The target was a DUF6371 domain-containing protein from a Rikenellaceae bacterium. Its site consisted mostly of loops, bordered by short stretches of strand and helix, and mixed hydrophobic with charged side chains. The binder was a nanobody.

Target sequence: MEQTLGGDSTYRRWLCRTYGVKEARRIYIDYLIGGINDHVIFWQVDIKGRVRTGKIMAYDEATGKRRKDGASFDWVHAVMRREGILPEGWELTQCLYGEHLLPQRPTSRVAVVEAAKTAHVGAILMPWMVWVAVDSMSGLTAERLRPLKGRDVVLFPDEGKGYQMWSEKIASIAAEVGFSYRVSSFMEGREQGADIADLKKEAE

Starting nanobody: EVQLVESGGGVVQPGGSLRLSCVASRIINDENLDAWYRQTPGNQRDWLATIVSETIKDYADSVKGRFTVSRDNAKNTVYLQMNSLRPEDTALYYCRDVLDGYWGQGTLVTVSS

Computed backbone of the complex, before any changes:
Amino acid sequence: MEQTLGGDSTYRRWLCRTYGVKEARRIYIDYLIGGINDHVIFWQVDIKGRVRTGKIMAYDEATGKRRKDGASFDWVHAVMRREGILPEGWELTQCLYGEHLLPQRPTSRVAVVEAAKTAHVGAILMPWMVWVAVDSMSGLTAERLRPLKGRDVVLFPDEGKGYQMWSEKIASIAAEVGFSYRVSSFMEGREQGADIADLKKEAE
Amino acid sequence: EVQLVESGGGVVQPGGSLRLSCVASRIINDENLDAWYRQTPGNQRDWLATIVSETIKDYADSVKGRFTVSRDNAKNTVYLQMNSLRPEDTALYYCRDVLDGYWGQGTLVTVSS
Repeated sequence: MEQTLGGDSTYRRWLCRTYGVKEARRIYIDYLIGGINDHVIFWQVDIKGRVRTGKIMAYDEATGKRRKDGASFDWVHAVMRREGILPEGWELTQCLYGEHLLPQRPTSRVAVVEAAKTAHVGAILMPWMVWVAVDSMSGLTAERLRPLKGRDVVLFPDEGKGYQMWSEKIASIAAEVGFSYRVSSFMEGREQGADIADLKKEAE
Repeated sequence: EVQLVESGGGVVQPGGSLRLSCVASRIINDENLDAWYRQTPGNQRDWLATIVSETIKDYADSVKGRFTVSRDNAKNTVYLQMNSLRPEDTALYYCRDVLDGYWGQGTLVTVSS
């Protein structure tokens, strides 16, 4: 992890160009964002500071959209397993992206999104909340959200289908874990699947 | 419980302007997320504009450059300034608290000669 921190990537350059160097640097430091070979690494660091894995992604520098070529996505633990460098008996235990930030702001409202990029943009645009990502469509679970016990939580799902799915699932999860929640309609009415990362800061 | 009350609707000629207001029954501050929608009969409510802060605002393509959303925290009021109005802007206009999901009652805007 440490050797990748702050590493250059198409994502880093897109973030700097779109939101400025000051905000991009803050996000890179806060979220421990890595980079290698023009790929960004979104490290999953738990509430105790332990590294669980990392999502390796490639983005288009000009548009900020995910590249869809064959080398655009991987997991750090999958790479380590293929290279035979995981210890025998090692088991994957994923956490919230940005989970390590929760103890630093124990009274702040927590914003939950699907993707790490969405969490970064949220943290730039609405910095009064602590932004975390479930980092997969199947990641909205009681196990993943357990660190949110006792918190004031707002979910920011993708427009349409994401909003419907999360609205149906969250009540049982919140009851099991023990947190108050709202499901924000912030993106509702835009094109299908739009998320906060599709917002653009006004020039000037 | 929060109540949102829109006002400022009316009849205006094409090319004209109107300013809509949305007064909230609770304190509005920079942590609120407010939006404007509109609706024609038989159709879904269309999103128009959202305000996060005075520097972070988002608009539907159909109104960008003509409509401006703003907020006056001292008056607990969200505004929609509508310029260069067209007949297709005729609709019932709603404000919404998009964090907590509350809707206003709507104010009617009619653009006709």

All structures and effects on binding were computed, and none was measured. Numbering is sequential along each chain rather than by an antibody scheme, so every residue above 113 belongs to the target. Each mutant was made from, and compared with, the parent sequence, the best design up to that point.

## Mutant 1: E31D+R96K+D100E

The binder's Glu31 lay against the target's Trp128, Arg96 hydrogen-bonded to Ser185, and Asp100 formed a salt bridge with Arg182. When these substitutions were applied, predicted binding fell sharply. No reliable pose emerged. All charges were conserved, so side-chain length or shape may have mattered.

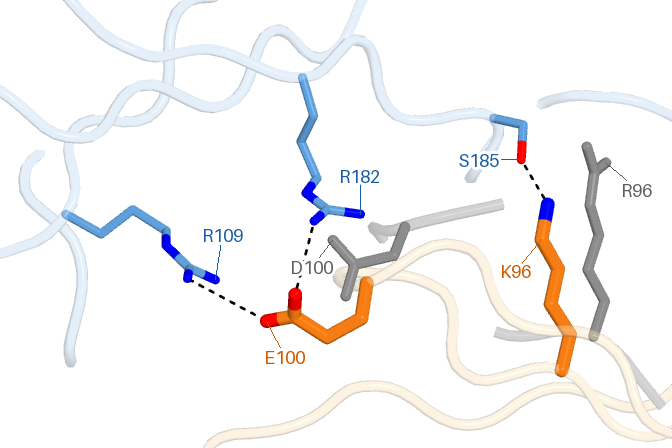
D100E and R96K near the target's Arg109, Arg182 and Ser185, with old side chains gray, new ones orange and target residues blue. Here and below, any dashes link polar atoms that lie close in one sampled model; the text follows the consensus of the predictions, so the two can differ.

## Mutant 2: D30E+V52L+D58N

Asp30 grazed the target's Trp128, Val52 packed against Met126 and Phe186, and Asp58 paired with Arg190 while touching Leu199. The mutant was expected to bind far more weakly than the parent sequence. Its placement was uncertain, possibly through crowding at 52 or loss of charge at 58.

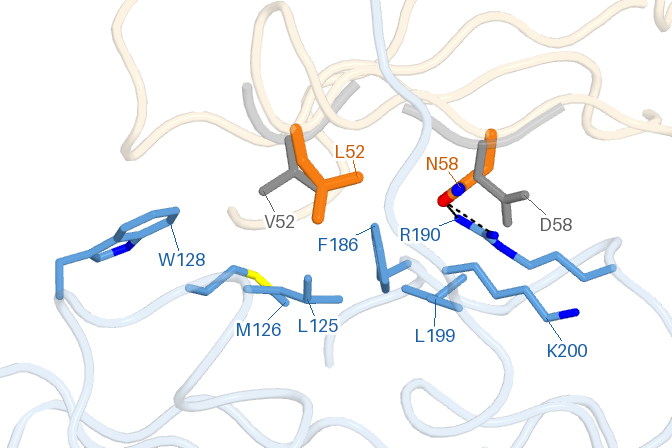
V52L and D58N with the target's Met126, Phe186, Arg190 and Leu199.

## Mutant 3: L33Y+D100E

Leu33 in CDR1 nestled against the target's Met126, Phe156 and Phe186, and Asp100 in CDR3 paired with Arg182. Following these substitutions, the modelled complex was much less stable. It had no well-defined arrangement, and either change could have been responsible.

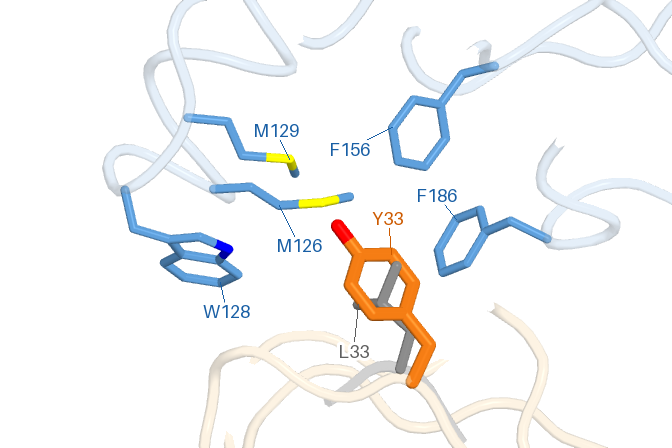
L33Y with the target's Met126, Trp128, Phe156 and Phe186.

## Mutant 4: I28L+S53T+V98L

Ile28 and Ser53 made no lasting target contact. Val98 hydrogen-bonded through its backbone to the target's Ser184 and Ser185 and packed against Ser185 and Phe186. In simulations, the mutant bound about as favorably as the parent sequence, which was retained. Leu98 kept the backbone pairing with Ser185, and Thr53 brushed Trp128. Val52 and Ile56 reached Leu199, while Leu33 and Val52 left Phe186, so gains and losses may have cancelled.

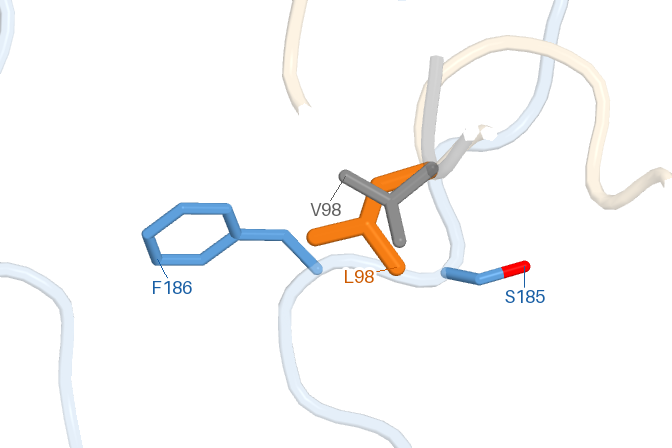
V98L beside the target's Ser185 and Phe186.

## Mutant 5: T55A+D58E

In CDR2, Thr55 skimmed the target's Lys201 and Glu202, while Asp58 held Arg190. For this binder, the pair was predicted to hinder binding severely. No dependable pose was found. The longer glutamate may have misplaced the charge, although T55A could also have contributed.

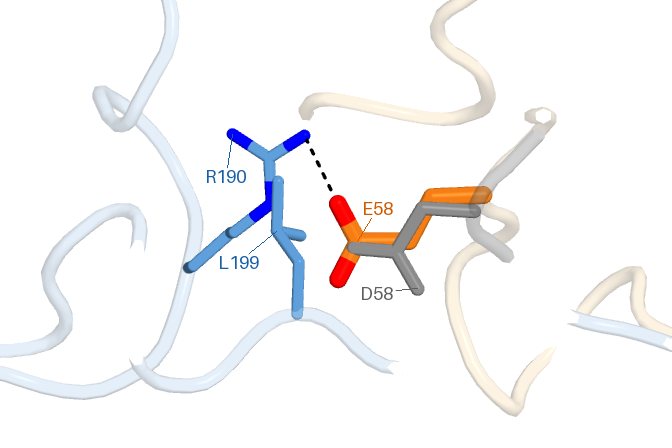
D58E with the target's Arg190 and Leu199.

## Mutant 6: L33Y

Here only Leu33, the contact to the target's Met126, Phe156 and Phe186, was replaced. With tyrosine there, computed binding dropped steeply, and the nanobody had no convincing position. The large, hydroxyl-bearing ring probably fitted poorly among these nonpolar side chains. This substitution alone could account for mutant 3.

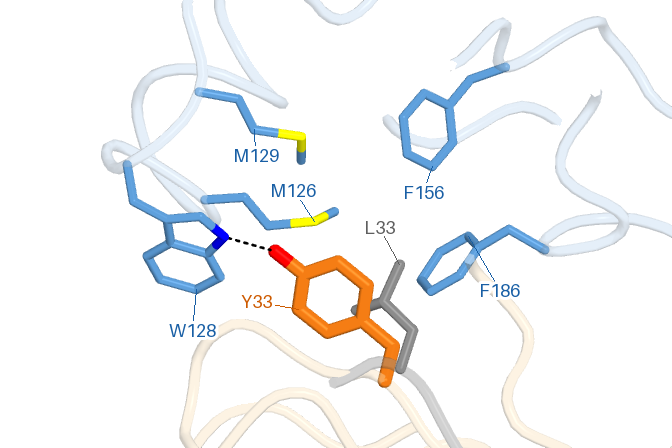
L33Y among the target's Met126, Met129, Phe156 and Phe186.

## Mutant 7: T55V+Y59S+V98N

Thr55 and Tyr59 lightly touched the target's Glu202, and Val98 lay along Ser185 and Phe186. Much weaker binding was predicted for this mutant, and its pose was unresolved. A polar asparagine may have been a poor partner for Phe186, but its effect was not isolated.

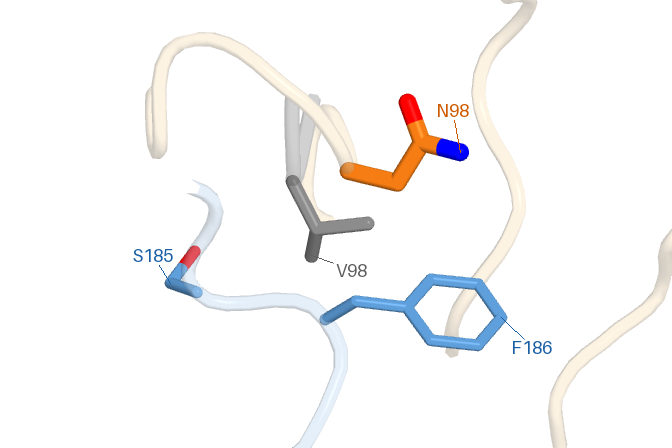
V98N next to the target's Ser185 and Phe186.

## Mutant 8: I56V

Ile56 in CDR2 rested on the target's helical Leu125. Following I56V, the modelled complex was more stable, and the mutant became the parent sequence. Val56 kept the Leu125 contact. Being one methyl group smaller, it perhaps let the loop settle more closely against the target.

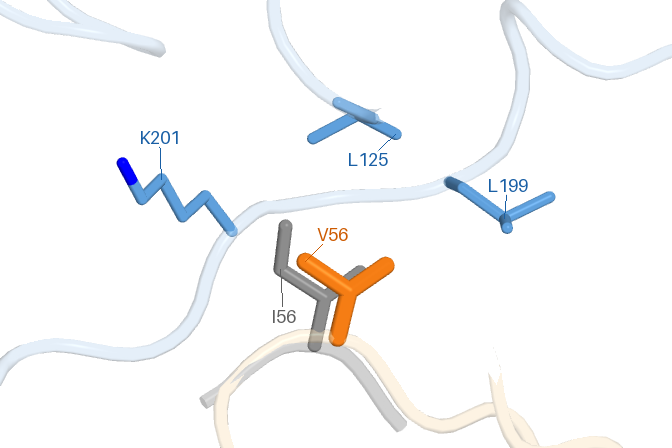
I56V with the target's Leu125, Leu199 and Lys201.

## Mutant 9: T50E

Thr50 packed against the target's Phe186 and hydrogen-bonded to Arg190. In simulations, T50E bound far less favorably than the parent sequence, with no trustworthy pose. Although glutamate could in principle pair with arginine, it probably forced a long, charged group against Phe186, near the binder's own Asp58.

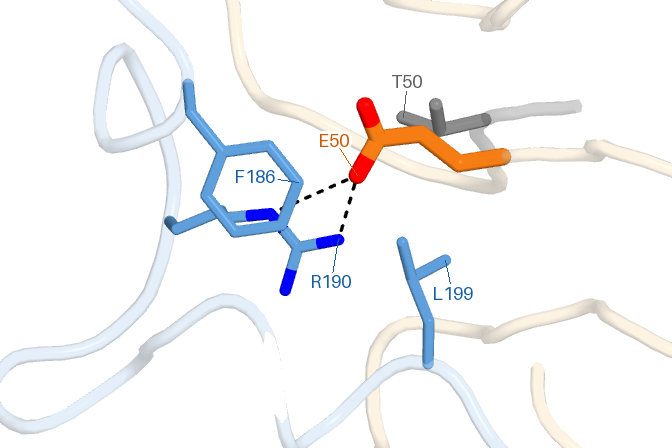
T50E with the target's Phe186, Arg190 and Leu199.

## Mutant 10: T55R+V98L+L99I

Thr55 now shared a backbone hydrogen bond with the target's Glu202, Val98 paired with Ser185, and Leu99 touched Val154. Together, the substitutions were predicted to help binding, and all were carried forward. Those contacts persisted, Arg55 added a hydrogen bond to the backbone of Ala203, and the binder's Lys57 gained a backbone pairing with Lys200. Closer attachment to the target's C-terminal segment may have helped, but no single substitution could be credited.

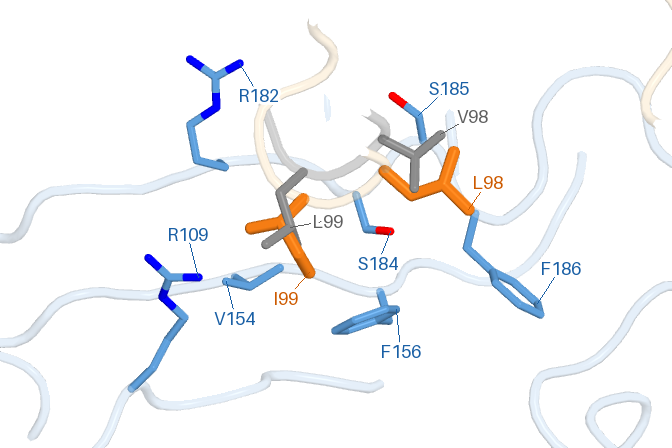
V98L and L99I with the target's Val154, Phe156, Ser185 and Phe186.

## Mutant 11: V56E+D58K+I99Q

Val56 contacted the target's Leu125, Leu199 and Lys201, Asp58 paired with Arg190, and Ile99 touched Val154. With these substitutions, predicted binding went down greatly, and no clear pose remained. Hydrophobic contacts had been given polar side chains, and a positive charge introduced where Arg190 would likely repel it.

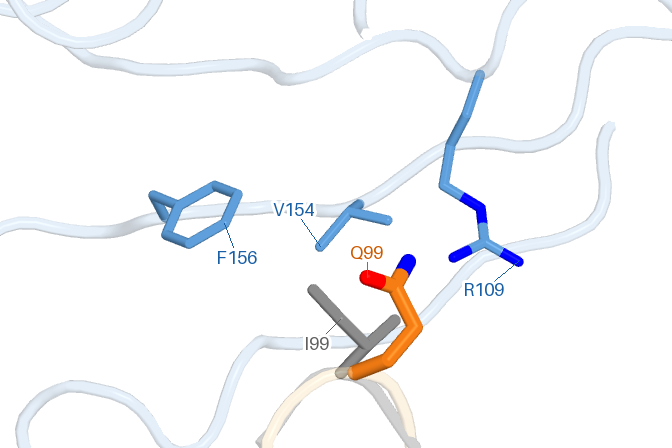
I99Q, laid onto the earlier design's pose, with the target's Arg109, Val154 and Phe156.

## Mutant 12: D30M+K57I+D100W

Asp30 brushed the target's Trp128, Lys57 paired with the backbone of Lys200, and Asp100 bridged to Arg182. The mutant was expected to bind much more weakly than the parent sequence and could not be placed reliably. Exchanging the Arg182 salt bridge for a bulky indole was one plausible cause.

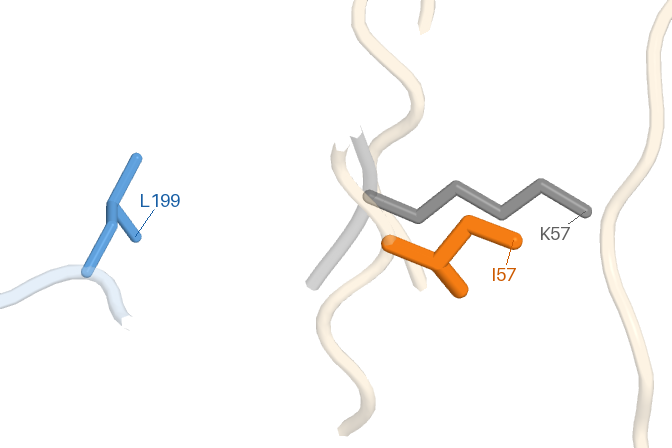
K57I near the target's Leu199.

## Mutant 13: N29T+D34F

Neither Asn29 nor Asp34 in CDR1 made steady contact with the target. Following these substitutions, the computed complex was more stable, and both entered the parent sequence. The new residues also stayed clear of the target. Elsewhere, Val52 regained the target's Phe186 and Ile99 reached Phe156, while Lys57 lost its bond to Lys200. The benefit was presumably indirect, perhaps through the shape of the loops.

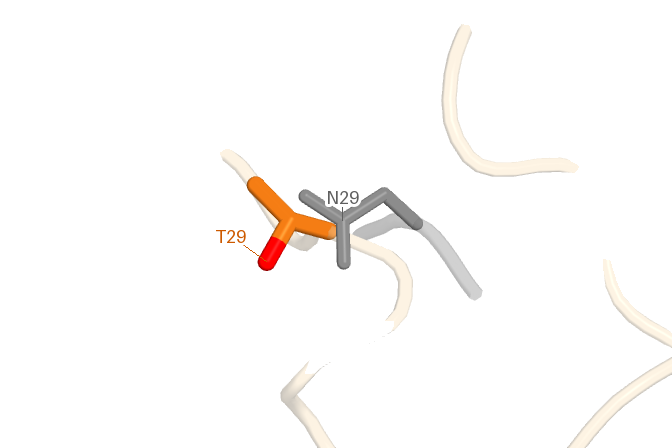
N29T, with no target residue close enough to be drawn.

## Mutant 14: L98F

Leu98 hydrogen-bonded through its backbone to the target's Ser184 and Ser185 and packed against Phe186. In simulations, L98F bound much less favorably. Phe98 still touched Phe186 but lost the hydrogen bonding to Ser185, and the binder's Thr50 lost its bond to Arg190. The ring probably pushed the backbones out of alignment.

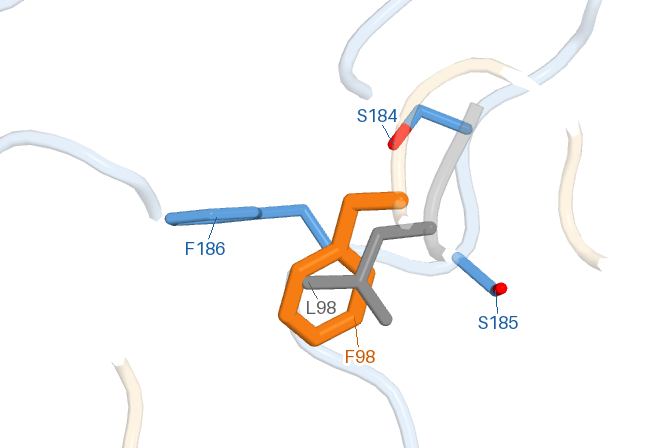
L98F with the target's Ser184, Ser185 and Phe186.

## Mutant 15: V56A+D58A

Val56 packed against the target's Leu125 and Lys201, and Asp58 engaged Arg190 and Leu199. For this binder, the alanine pair was predicted to hinder binding. Ala56 only skimmed Leu125, and Ala58 kept Leu199 but had no salt bridge. Reduced packing and the missing charge could each have contributed.

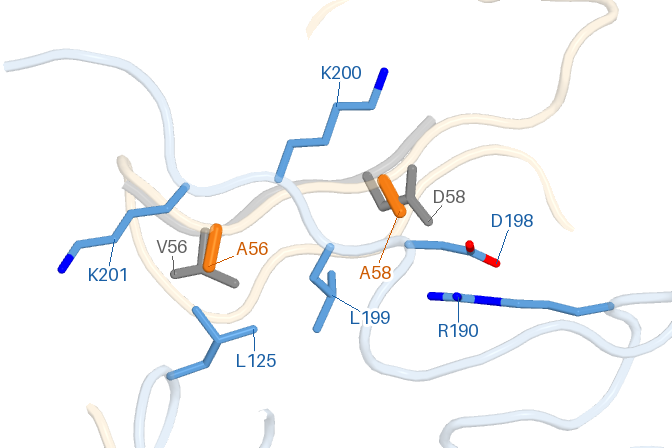
V56A and D58A with the target's Leu125, Arg190, Leu199 and Lys201.

## Mutant 16: L98V

Leu98, lying along the target's Ser184, Ser185 and Phe186, was returned to valine. Predicted binding went up, and this mutant became the parent sequence. Val98 kept the backbone bonds and added packing against Ser185, while the binder's Asp30 settled on Trp128. Compact, β-branched valine favors an extended backbone and probably suited this pairing best, with leucine tolerated and phenylalanine too large.

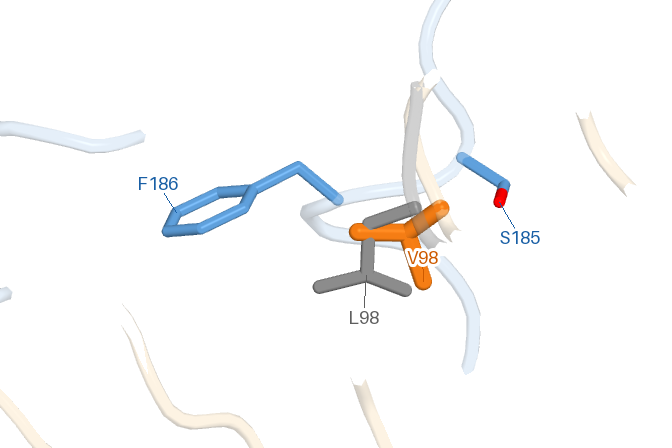
L98V beside the target's Ser185 and Phe186.

## Mutant 17: K57N

Lys57 in CDR2 no longer had a persistent target contact. The K57N mutant was expected to bind more weakly than the parent sequence. Asn57 only grazed the target's Lys200 and Glu202, and these contacts did not explain the decline.

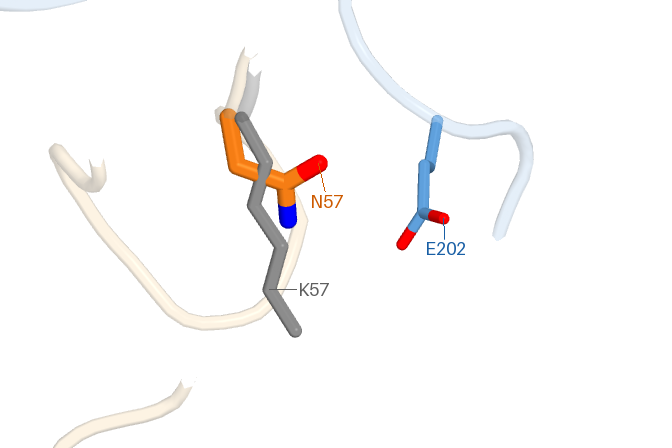
K57N near the target's Glu202.

## Mutant 18: R55T

Arg55 packed against the target's Glu204 and the like-charged Lys201, and its backbone bonded to Glu202. Following R55T, the modelled complex was about equally stable, and the parent sequence was kept. Thr55 preserved the Glu202 and Glu204 contacts, suggesting that arginine's charge and length added little overall.

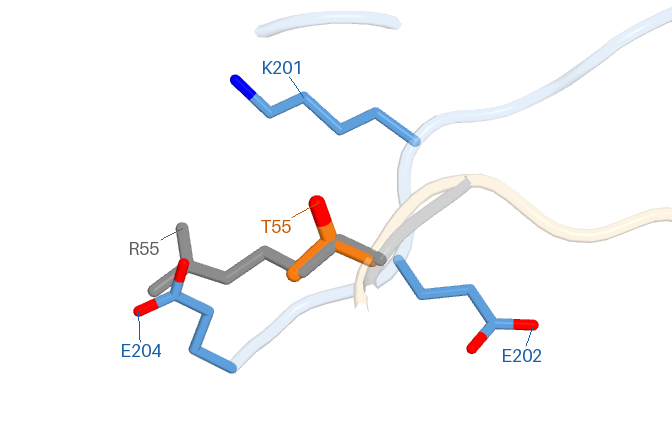
R55T with the target's Lys201, Glu202 and Glu204.

## The final design

Mutant 16 was the best overall, carrying N29T+D34F+T55R+I56V+L99I relative to the start. Its interface was modelled with confidence, and its predicted binding was far better than that of the starting nanobody.

Final nanobody: EVQLVESGGGVVQPGGSLRLSCVASRIITDENLFAWYRQTPGNQRDWLATIVSERVKDYADSVKGRFTVSRDNAKNTVYLQMNSLRPEDTALYYCRDVIDGYWGQGTLVTVSS

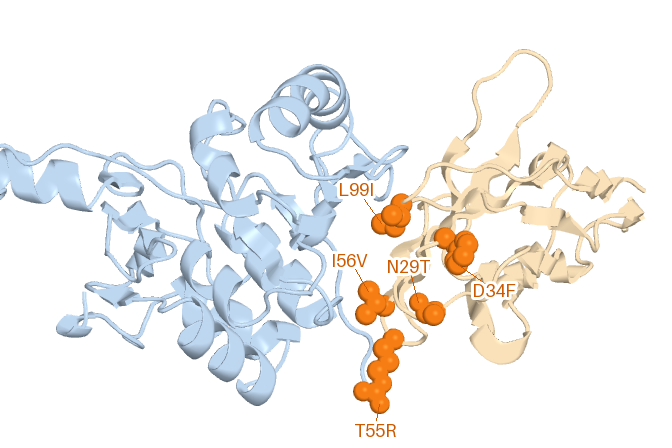
The whole final complex, with the target pale blue, the binder pale orange and side chains that differ from the start shown as orange spheres.

The predictions favored modestly sized aliphatic side chains against the target's hydrophobic surface: Leu33 and Val52 on Met126 and Phe186, Val56 on Leu125, and Ile99 on Val154 and Phe156. Valine was preferred at 98, where the binder's backbone paired with Ser185. Thr29 and Phe34 helped as a pair without steady target contact, and position 55 accepted arginine or threonine.

Around this core, the favored designs kept Thr50 and Asp58 at the target's Arg190, Asp100 at Arg182, Arg96 at Ser185 and Glu31 on Trp128, with framework Tyr37 and Trp47 against the loop from Glu188 to Arg190. Every mutant that replaced Asp58 or Asp100 fared worse, although always alongside other substitutions. The clearest changes to avoid, according to the predictions, were tyrosine at 33, phenylalanine at 98, glutamate at 50 and, less severely, asparagine at 57.